Nanobody swaps against an XRE family transcriptional regulator

The target is a transcriptional regulator of the XRE family, possibly a single domain of the full protein. Its site combines several helical segments with a largely acidic loop near the C-terminus.

Target sequence: MTPFGRSLRELRARRGITLKAMAAELGVSPAYLSALEHGHRGRPNRRFVHRVCQALGIIWDDAEALQRLADLSHPRATVDTAGLSAEATELANRLAEQIHTLPQDTIERMLGELRRHSGDEDMRLPEDSAEDTSAS

Starting nanobody sequence: QVQLQESGGGLVQAGGSLRLSCAASGSLSRFSRVGWYRQAPGKQRELVAAIMRSGNTEYANSVKGRFTISRDNAANTVYLQMNSLKPEDTAVYYCNVRRLRRLFDRTDYWGQGTQVTVSS

Numbering runs sequentially along each chain and follows no antibody scheme. The target's helices contribute hydrophobic residues such as Leu11, Ala65, Leu66 and Leu69, and charged ones such as Arg14, Arg15, Asp61, Asp62 and Glu64. Its loops supply Ile58, Trp60 and the stretch from Gly119 to Glu127.

All structures and binding outcomes here are computed, and none is measured. Every swap is made on the working design, the best nanobody so far. At the outset this is the starting sequence, which has no reliable predicted placement on the target.

Trial 1. In our computational screen, swapping Arg101 to Tyr and Arg106 to Glu, both in CDR3, is predicted to weaken binding. The loop loses positive charge, which may suit an acidic site poorly, but neither version is placed well enough for contacts to explain the result.

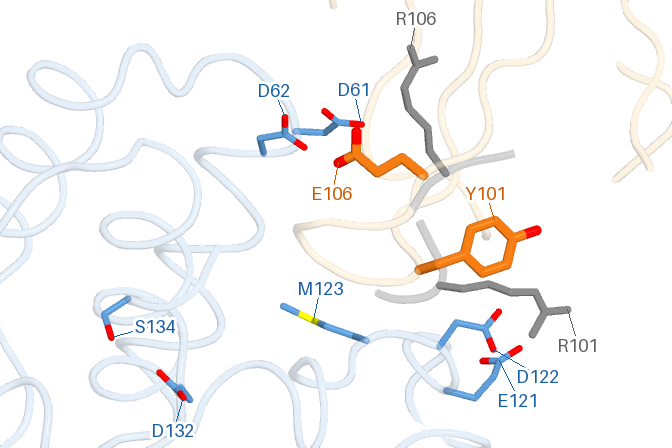
Arg101 to Tyr and Arg106 to Glu, with old side chains in gray, new ones in orange, and target residues including Asp61, Asp62, Glu121 and Asp122 in blue. Each close-up shows one of several predicted models, with close polar atoms joined by dashes; the text counts only contacts that most of the models share.

Trial 2. The predicted effect of Ser32 to Arg in CDR1 with Leu100 to Tyr in CDR3, judged against the working design, is a reduction in binding. Both side chains grow and the pose stays uncertain. Extra positive charge is evidently not enough in this pairing.

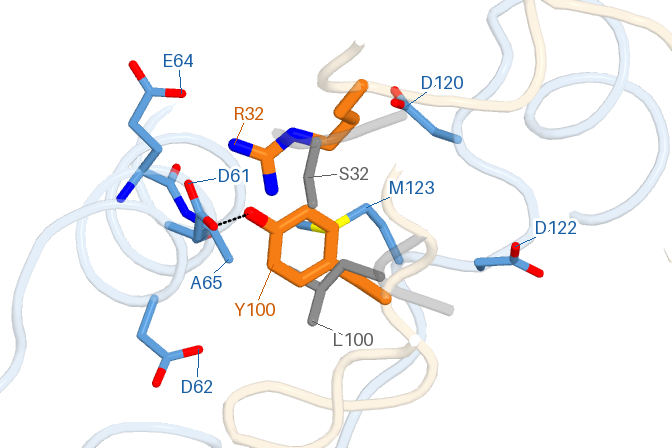
Ser32 to Arg and Leu100 to Tyr, with target Asp61, Asp62, Glu64 and Met123.

Trial 3. Summary for Arg98 to Asn with Arg106 to His, both in CDR3: a predicted setback. Two arginines give way to shorter, largely neutral side chains, and there are no trustworthy contacts to show which loss matters.

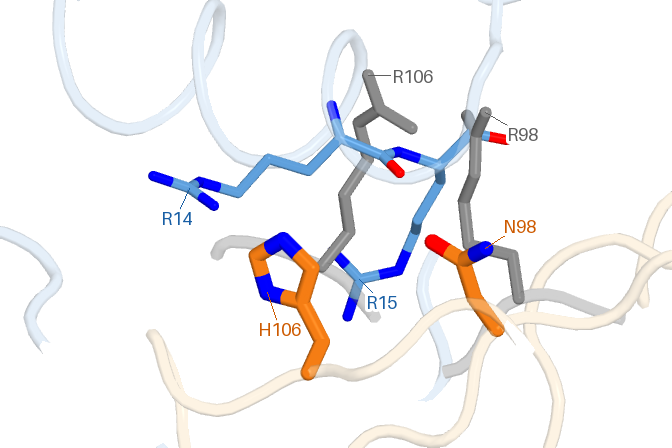
Arg98 to Asn and Arg106 to His, with the old binder overlaid on the new pose beside target Arg14 and Arg15.

Trial 4. The variant with Ser54 to Ala in CDR2 and Phe104 to Leu in CDR3 is predicted to bind less tightly than the working design. It gives up a hydroxyl and an aromatic ring, but its placement is too doubtful to suggest a cause.

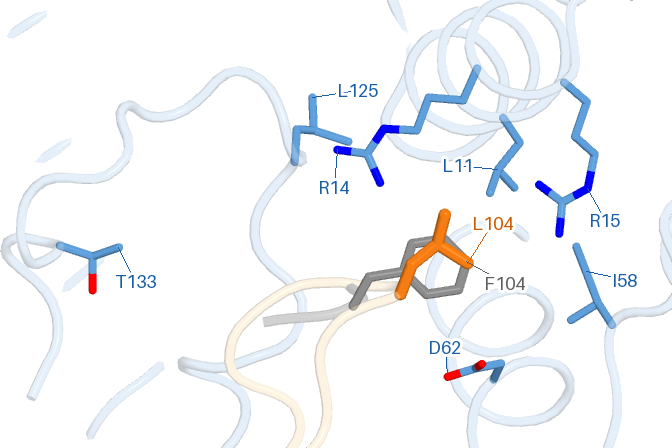
Phe104 to Leu, with target Leu11, Arg15, Ile58, Asp62 and Leu125.

Trial 5. Swapping Met52 to Trp in CDR2, together with Leu100 to Gly and Arg102 to Met in CDR3, is predicted to weaken binding. Bulk, flexibility and charge all change at once, again without a dependable pose. The starting sequence remains the working design.

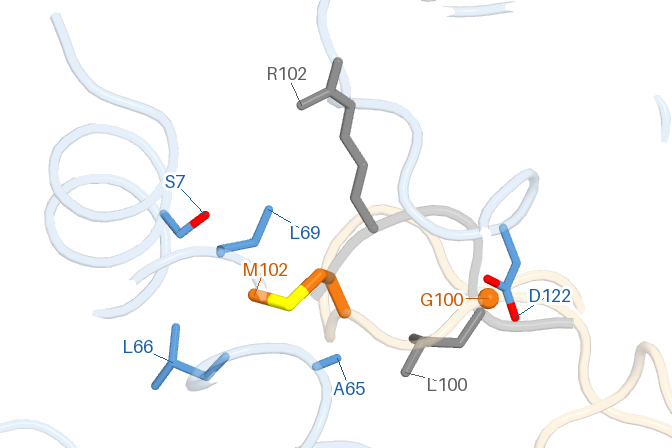
Leu100 to Gly and Arg102 to Met, with the old binder overlaid on the new pose beside target Ala65, Leu66, Leu69 and Asp122.

Trial 6. The computed effect of Asp105 to Ile with Arg106 to Gly, both in CDR3, is a large improvement in binding. The nanobody now takes a well-defined pose, in which Ile105 rests against target Pro126 and Gly106 makes no lasting target contact.

Glu and His at position 106 appeared in poorer variants, so removing the arginine may matter less than glycine's freedom to let the loop turn. Neither swap is tested alone, and both are carried forward.

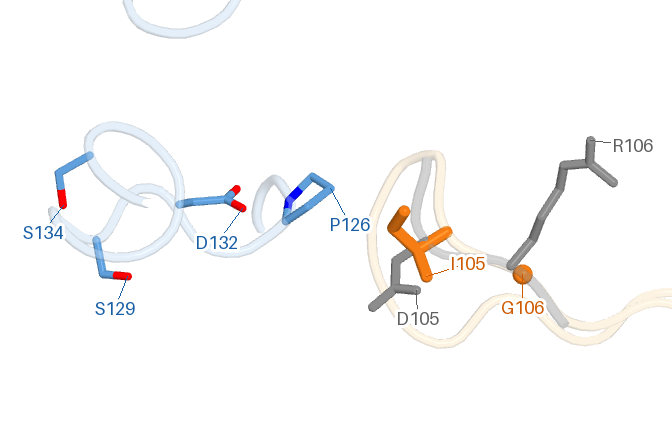
Asp105 to Ile and Arg106 to Gly, with target Pro126, Ser129, Asp132 and Ser134.

Trial 7. Summary for Arg102 to Pro with Ile105 to Val: a large predicted setback. In the working design, Arg102 forms a salt bridge with target Asp122 and a hydrogen bond to the backbone of target Leu125, despite lying near the like-charged target Arg124. Proline can make neither bond and constrains the loop, while valine offers target Pro126 less surface than isoleucine. Either change could explain why the pose is no longer reliable.

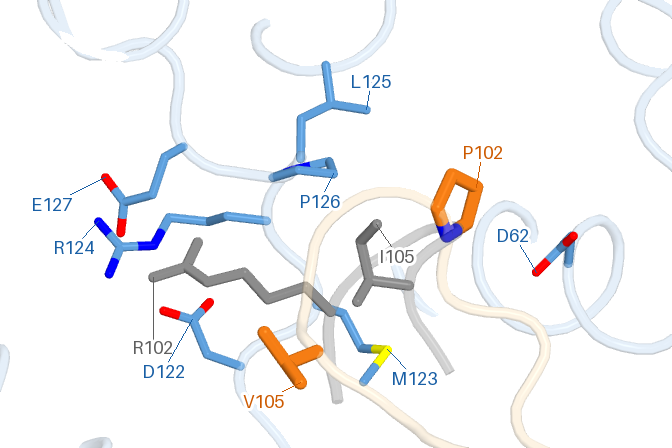
Arg102 to Pro and Ile105 to Val, overlaid on the earlier pose with target Asp122, Arg124, Leu125 and Pro126.

Trial 8. The variant with Glu58 to Arg in CDR2, plus Arg99 to Ile and Phe104 to Asn in CDR3, is predicted to bind far more tightly than the working design. Binder position 58 lies against target Trp60 before and after. Position 99 trades a salt bridge with target Glu121 for packing against target Asp122. Where Phe104 contacted target Leu11, Ile58, Asp62 and Leu125, Asn104 hydrogen bonds to target Arg15 and Asp62, also engaging Asp62 through its backbone and by packing.

The interface shifts elsewhere too. Binder Arg30 and Arg101 take over from Arg102 as salt bridge partners of target Asp122, and Arg101 pairs backbone to backbone with target Arg124. Binder Ser54 loses its backbone hydrogen bond to target Glu64, and binder Arg98 stops packing against target Asp61. The gain may come from this rearrangement as a whole. All three swaps enter the working design.

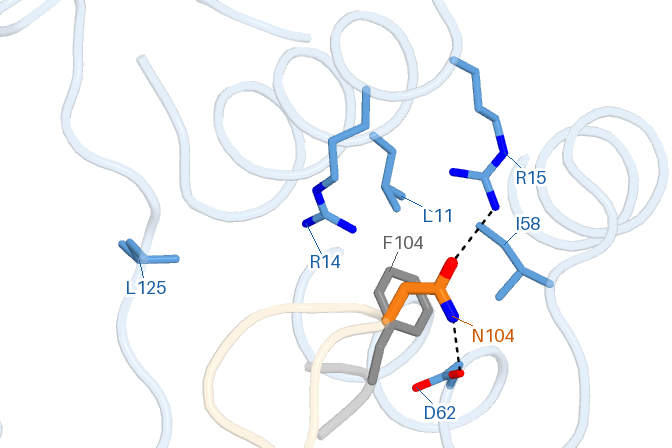
Phe104 to Asn, with target Leu11, Arg15, Ile58, Asp62 and Leu125.

Trial 9. In our screen, Ser54 to Met with Ile105 to Trp is predicted to weaken binding sharply. In the working design, Ser54 hydrogen bonds to target Glu64, and Ile105 now lies against target Arg14. The variant cannot be placed with confidence, so the missing hydroxyl and the added bulk are only possible causes.

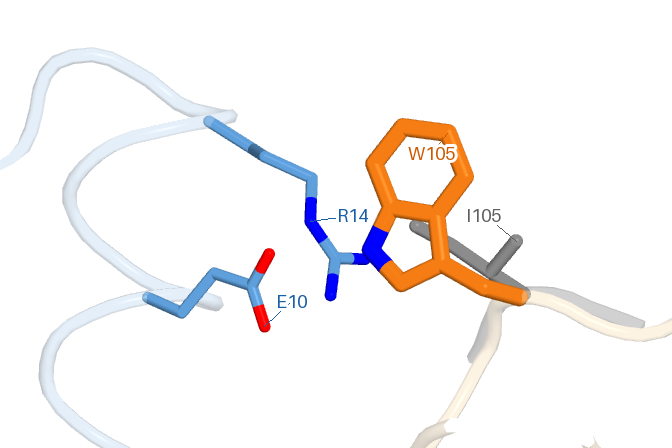
Ile105 to Trp, overlaid on the earlier pose with target Glu10 and Arg14.

Trial 10. The predicted effect of Arg58 to Glu with Leu100 to Met is a large reduction in binding. Glu58 still touches target Trp60, but Met100 leaves target Met123, the leucine's partner, for target Asp61, Asp62 and Ala65. Binder Leu103 gains contact with target Asp62, while target Asp122 loses its salt bridges to binder Arg30 and Arg101 and its packing with binder Ile99.

CDR3 appears to draw away from the target's acidic loop. Restoring a negative charge at binder position 58 may also cost something, though the two effects cannot be separated.

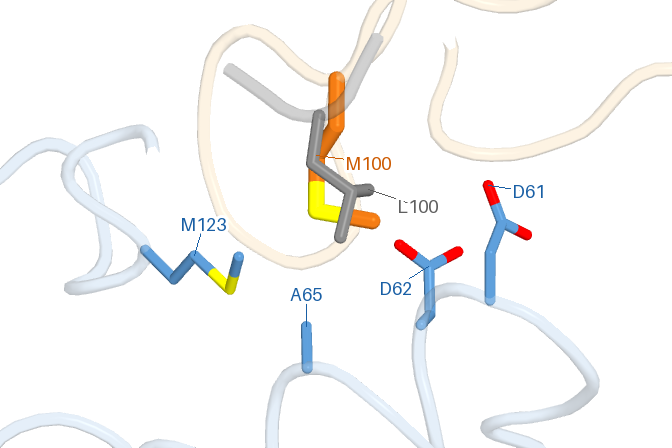
Leu100 to Met, with target Asp61, Asp62, Ala65 and Met123.

Trial 11. Summary for Arg33 to Lys in CDR1 with Arg53 to Val in CDR2: a large predicted setback. Arg33 lies against target Trp60 and Asp61 and forms a salt bridge with the latter, whereas Arg53 only grazes target Glu64, Gly119 and Asp120. The variant has no settled pose. Lysine keeps the charge but lacks arginine's flat guanidinium group, which may matter beside a tryptophan. The lost charge at position 53 could contribute as well.

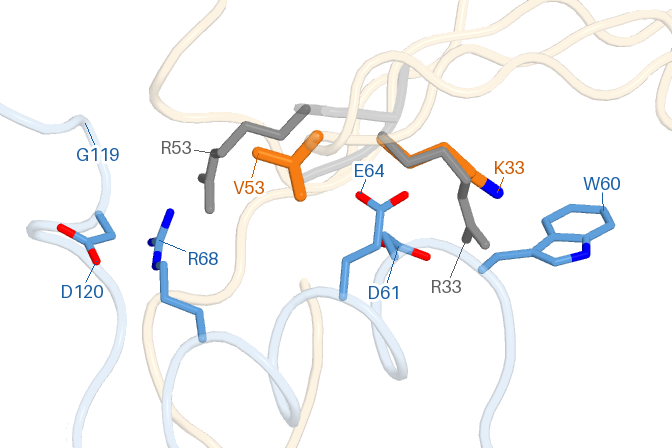
Arg33 to Lys and Arg53 to Val, overlaid on the earlier pose with target Trp60, Asp61, Glu64 and Asp120.

Trial 12. The variant with Arg98 to Gly and Asn104 to Phe is expected to bind far less tightly than the working design. Glycine cannot replace the salt bridges from Arg98 to target Asp61 and Asp62, and phenylalanine cannot make the side-chain hydrogen bonds of Asn104 to target Arg15 and Asp62. The pose becomes uncertain, plausibly because both swaps take polar partners from the same acidic patch.

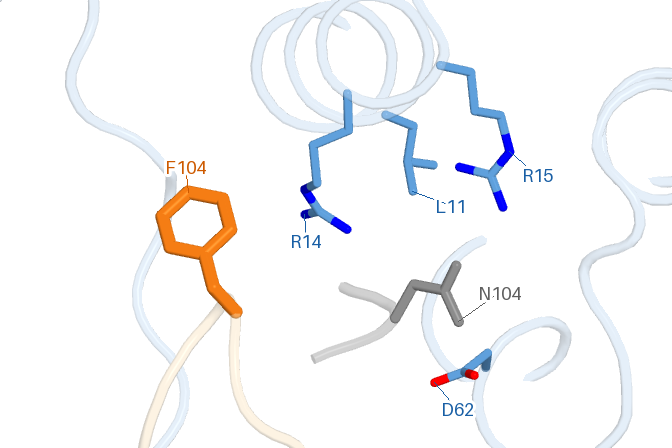
Asn104 to Phe, overlaid on the earlier pose with target Leu11, Arg14, Arg15 and Asp62.

Trial 13. Swapping Ser54 to Tyr and Ile99 to Tyr is predicted to weaken binding greatly. In place of the serine's hydrogen bond to target Glu64, Tyr54 bonds to that residue through its backbone, hydrogen bonds to target Asp120, and packs against both and target Arg68. Tyr99, however, finds no steady partner where Ile99 touched target Asp122.

Binder Arg53 gains a salt bridge to that aspartate, but binder Arg30 and Arg101 lose theirs, and Leu100 comes off target Met123. The new CDR2 contacts seem not to compensate for a looser hold on the target loop.

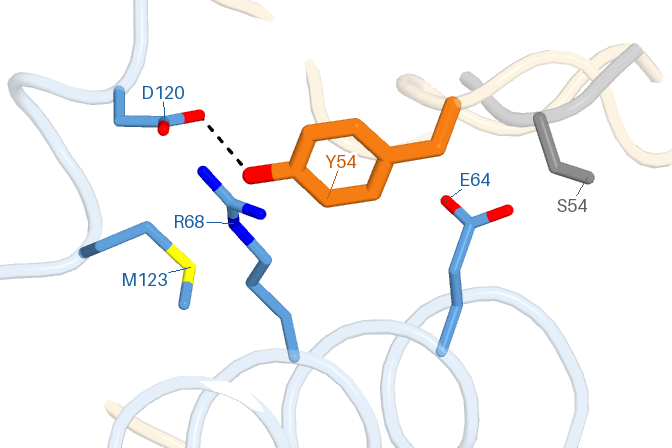
Ser54 to Tyr, with target Glu64, Arg68, Asp120 and Met123.

Trial 14. The computed effect of Leu103 to Met with Ile105 to Glu on binding is neutral. Met103 keeps the leucine's contacts with target Leu11, Ala65, Leu66, Leu69 and Met123, along with its backbone hydrogen bond to target Arg14. Glu105 replaces packing against that arginine with a salt bridge, while binder Arg102 loses contact with target Pro126. Both positions may tolerate a chemically suitable substitute, or a gain and a loss may cancel. Neither swap is kept.

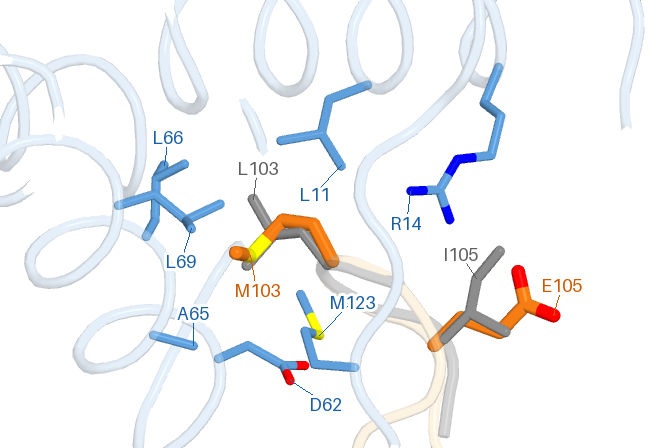
Leu103 to Met and Ile105 to Glu, with target Leu11, Arg14, Leu66, Leu69 and Met123.

Trial 15. Summary for Ser32 to Ala with Ile105 to Met: a large predicted setback. Ser32 sits against target Asp61 and hydrogen bonds to it, and alanine lacks the hydroxyl for that bond. Methionine puts a more flexible chain where Ile105 meets target Arg14. Either could be responsible, and the variant yields no dependable pose to distinguish them.

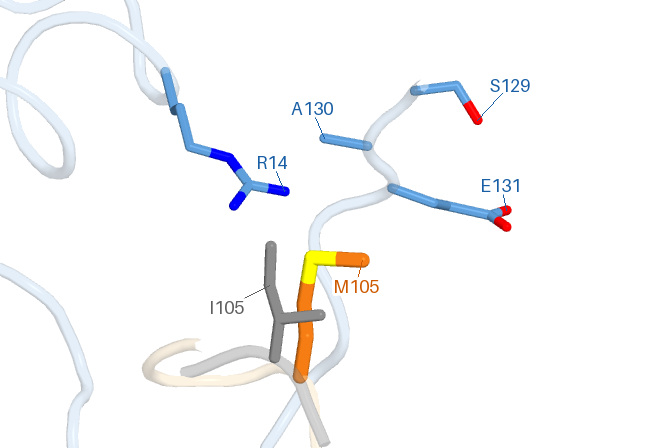
Ile105 to Met, with target Arg14, Ser129, Ala130 and Glu131.

Trial 16. The variant with Asn56 to Gln in CDR2 and Leu103 to Ile in CDR3 is predicted to bind more tightly than the working design. Ile103 retains target Leu11, Ala65, Leu66 and Leu69 as partners, keeps the backbone bond to target Arg14, and exchanges target Met123 for target Ile58. Gln56 only brushes target Glu64, to which Asn56 was hydrogen bonded, but binder Ser54 regains its backbone bond there. Binder Asn104 loses its side-chain hydrogen bonds to target Arg15 and Asp62, so these appear dispensable.

Isoleucine's branching may fit the hydrophobic pocket better, although such a mixed exchange of contacts does not clearly explain the gain. Both swaps are kept.

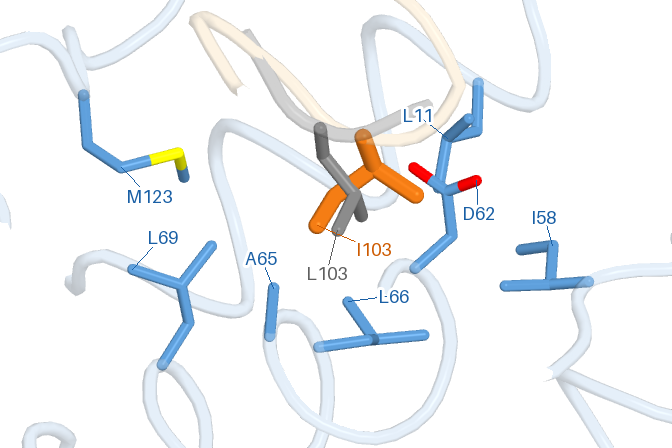
Leu103 to Ile, with target Leu11, Ile58, Ala65, Leu66, Leu69 and Met123.

The design from trial 16 is the best overall, with a confidently modelled interface and far better predicted binding than the start. It carries Asn56 to Gln, Glu58 to Arg, Arg99 to Ile, Leu103 to Ile, Phe104 to Asn, Asp105 to Ile and Arg106 to Gly.

Final nanobody sequence: QVQLQESGGGLVQAGGSLRLSCAASGSLSRFSRVGWYRQAPGKQRELVAAIMRSGQTRYANSVKGRFTISRDNAANTVYLQMNSLKPEDTAVYYCNVRILRRINIGTDYWGQGTQVTVSS

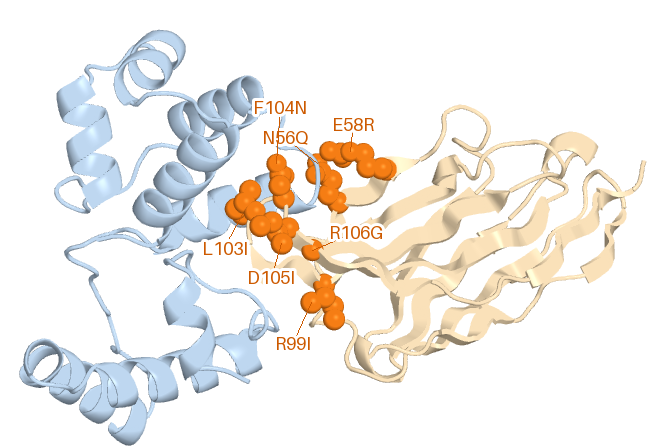
The whole final complex, with the target in pale blue, the binder in pale orange, and side chains that differ from the start as orange spheres.

The swaps were always made in groups, so preferences at single positions are inferences. The predictions favor an aliphatic side chain at binder position 103, seated among target Leu11, Ile58, Ala65, Leu66 and Leu69. Around it they favor basic and hydrogen-bonding partners for the target's acids: binder Ser32, Arg33 and Arg98 for Asp61, Arg98 also for Asp62, Ser54 for Glu64, Arg30 for Glu121 and Asp122, and Arg102 for Glu10. Target Trp60 is covered by binder Arg33, Met52, Arg58 and the framework residue Leu47.

Along the target loop, the predictions favor binder Ile99 and Leu100 against Asp122 and Met123, with the backbone of binder Arg101 paired to Arg124. They also favor a small polar residue at binder position 104, isoleucine or possibly glutamate at 105 facing target Arg14, and glycine at 106. They disfavor variants that strip the serines or arginines from around target Asp61 and Asp62, put bulky side chains at binder position 54 or aromatic ones at 99, 104 or 105, or gain local contacts at the expense of the hold on target Asp122 and Met123.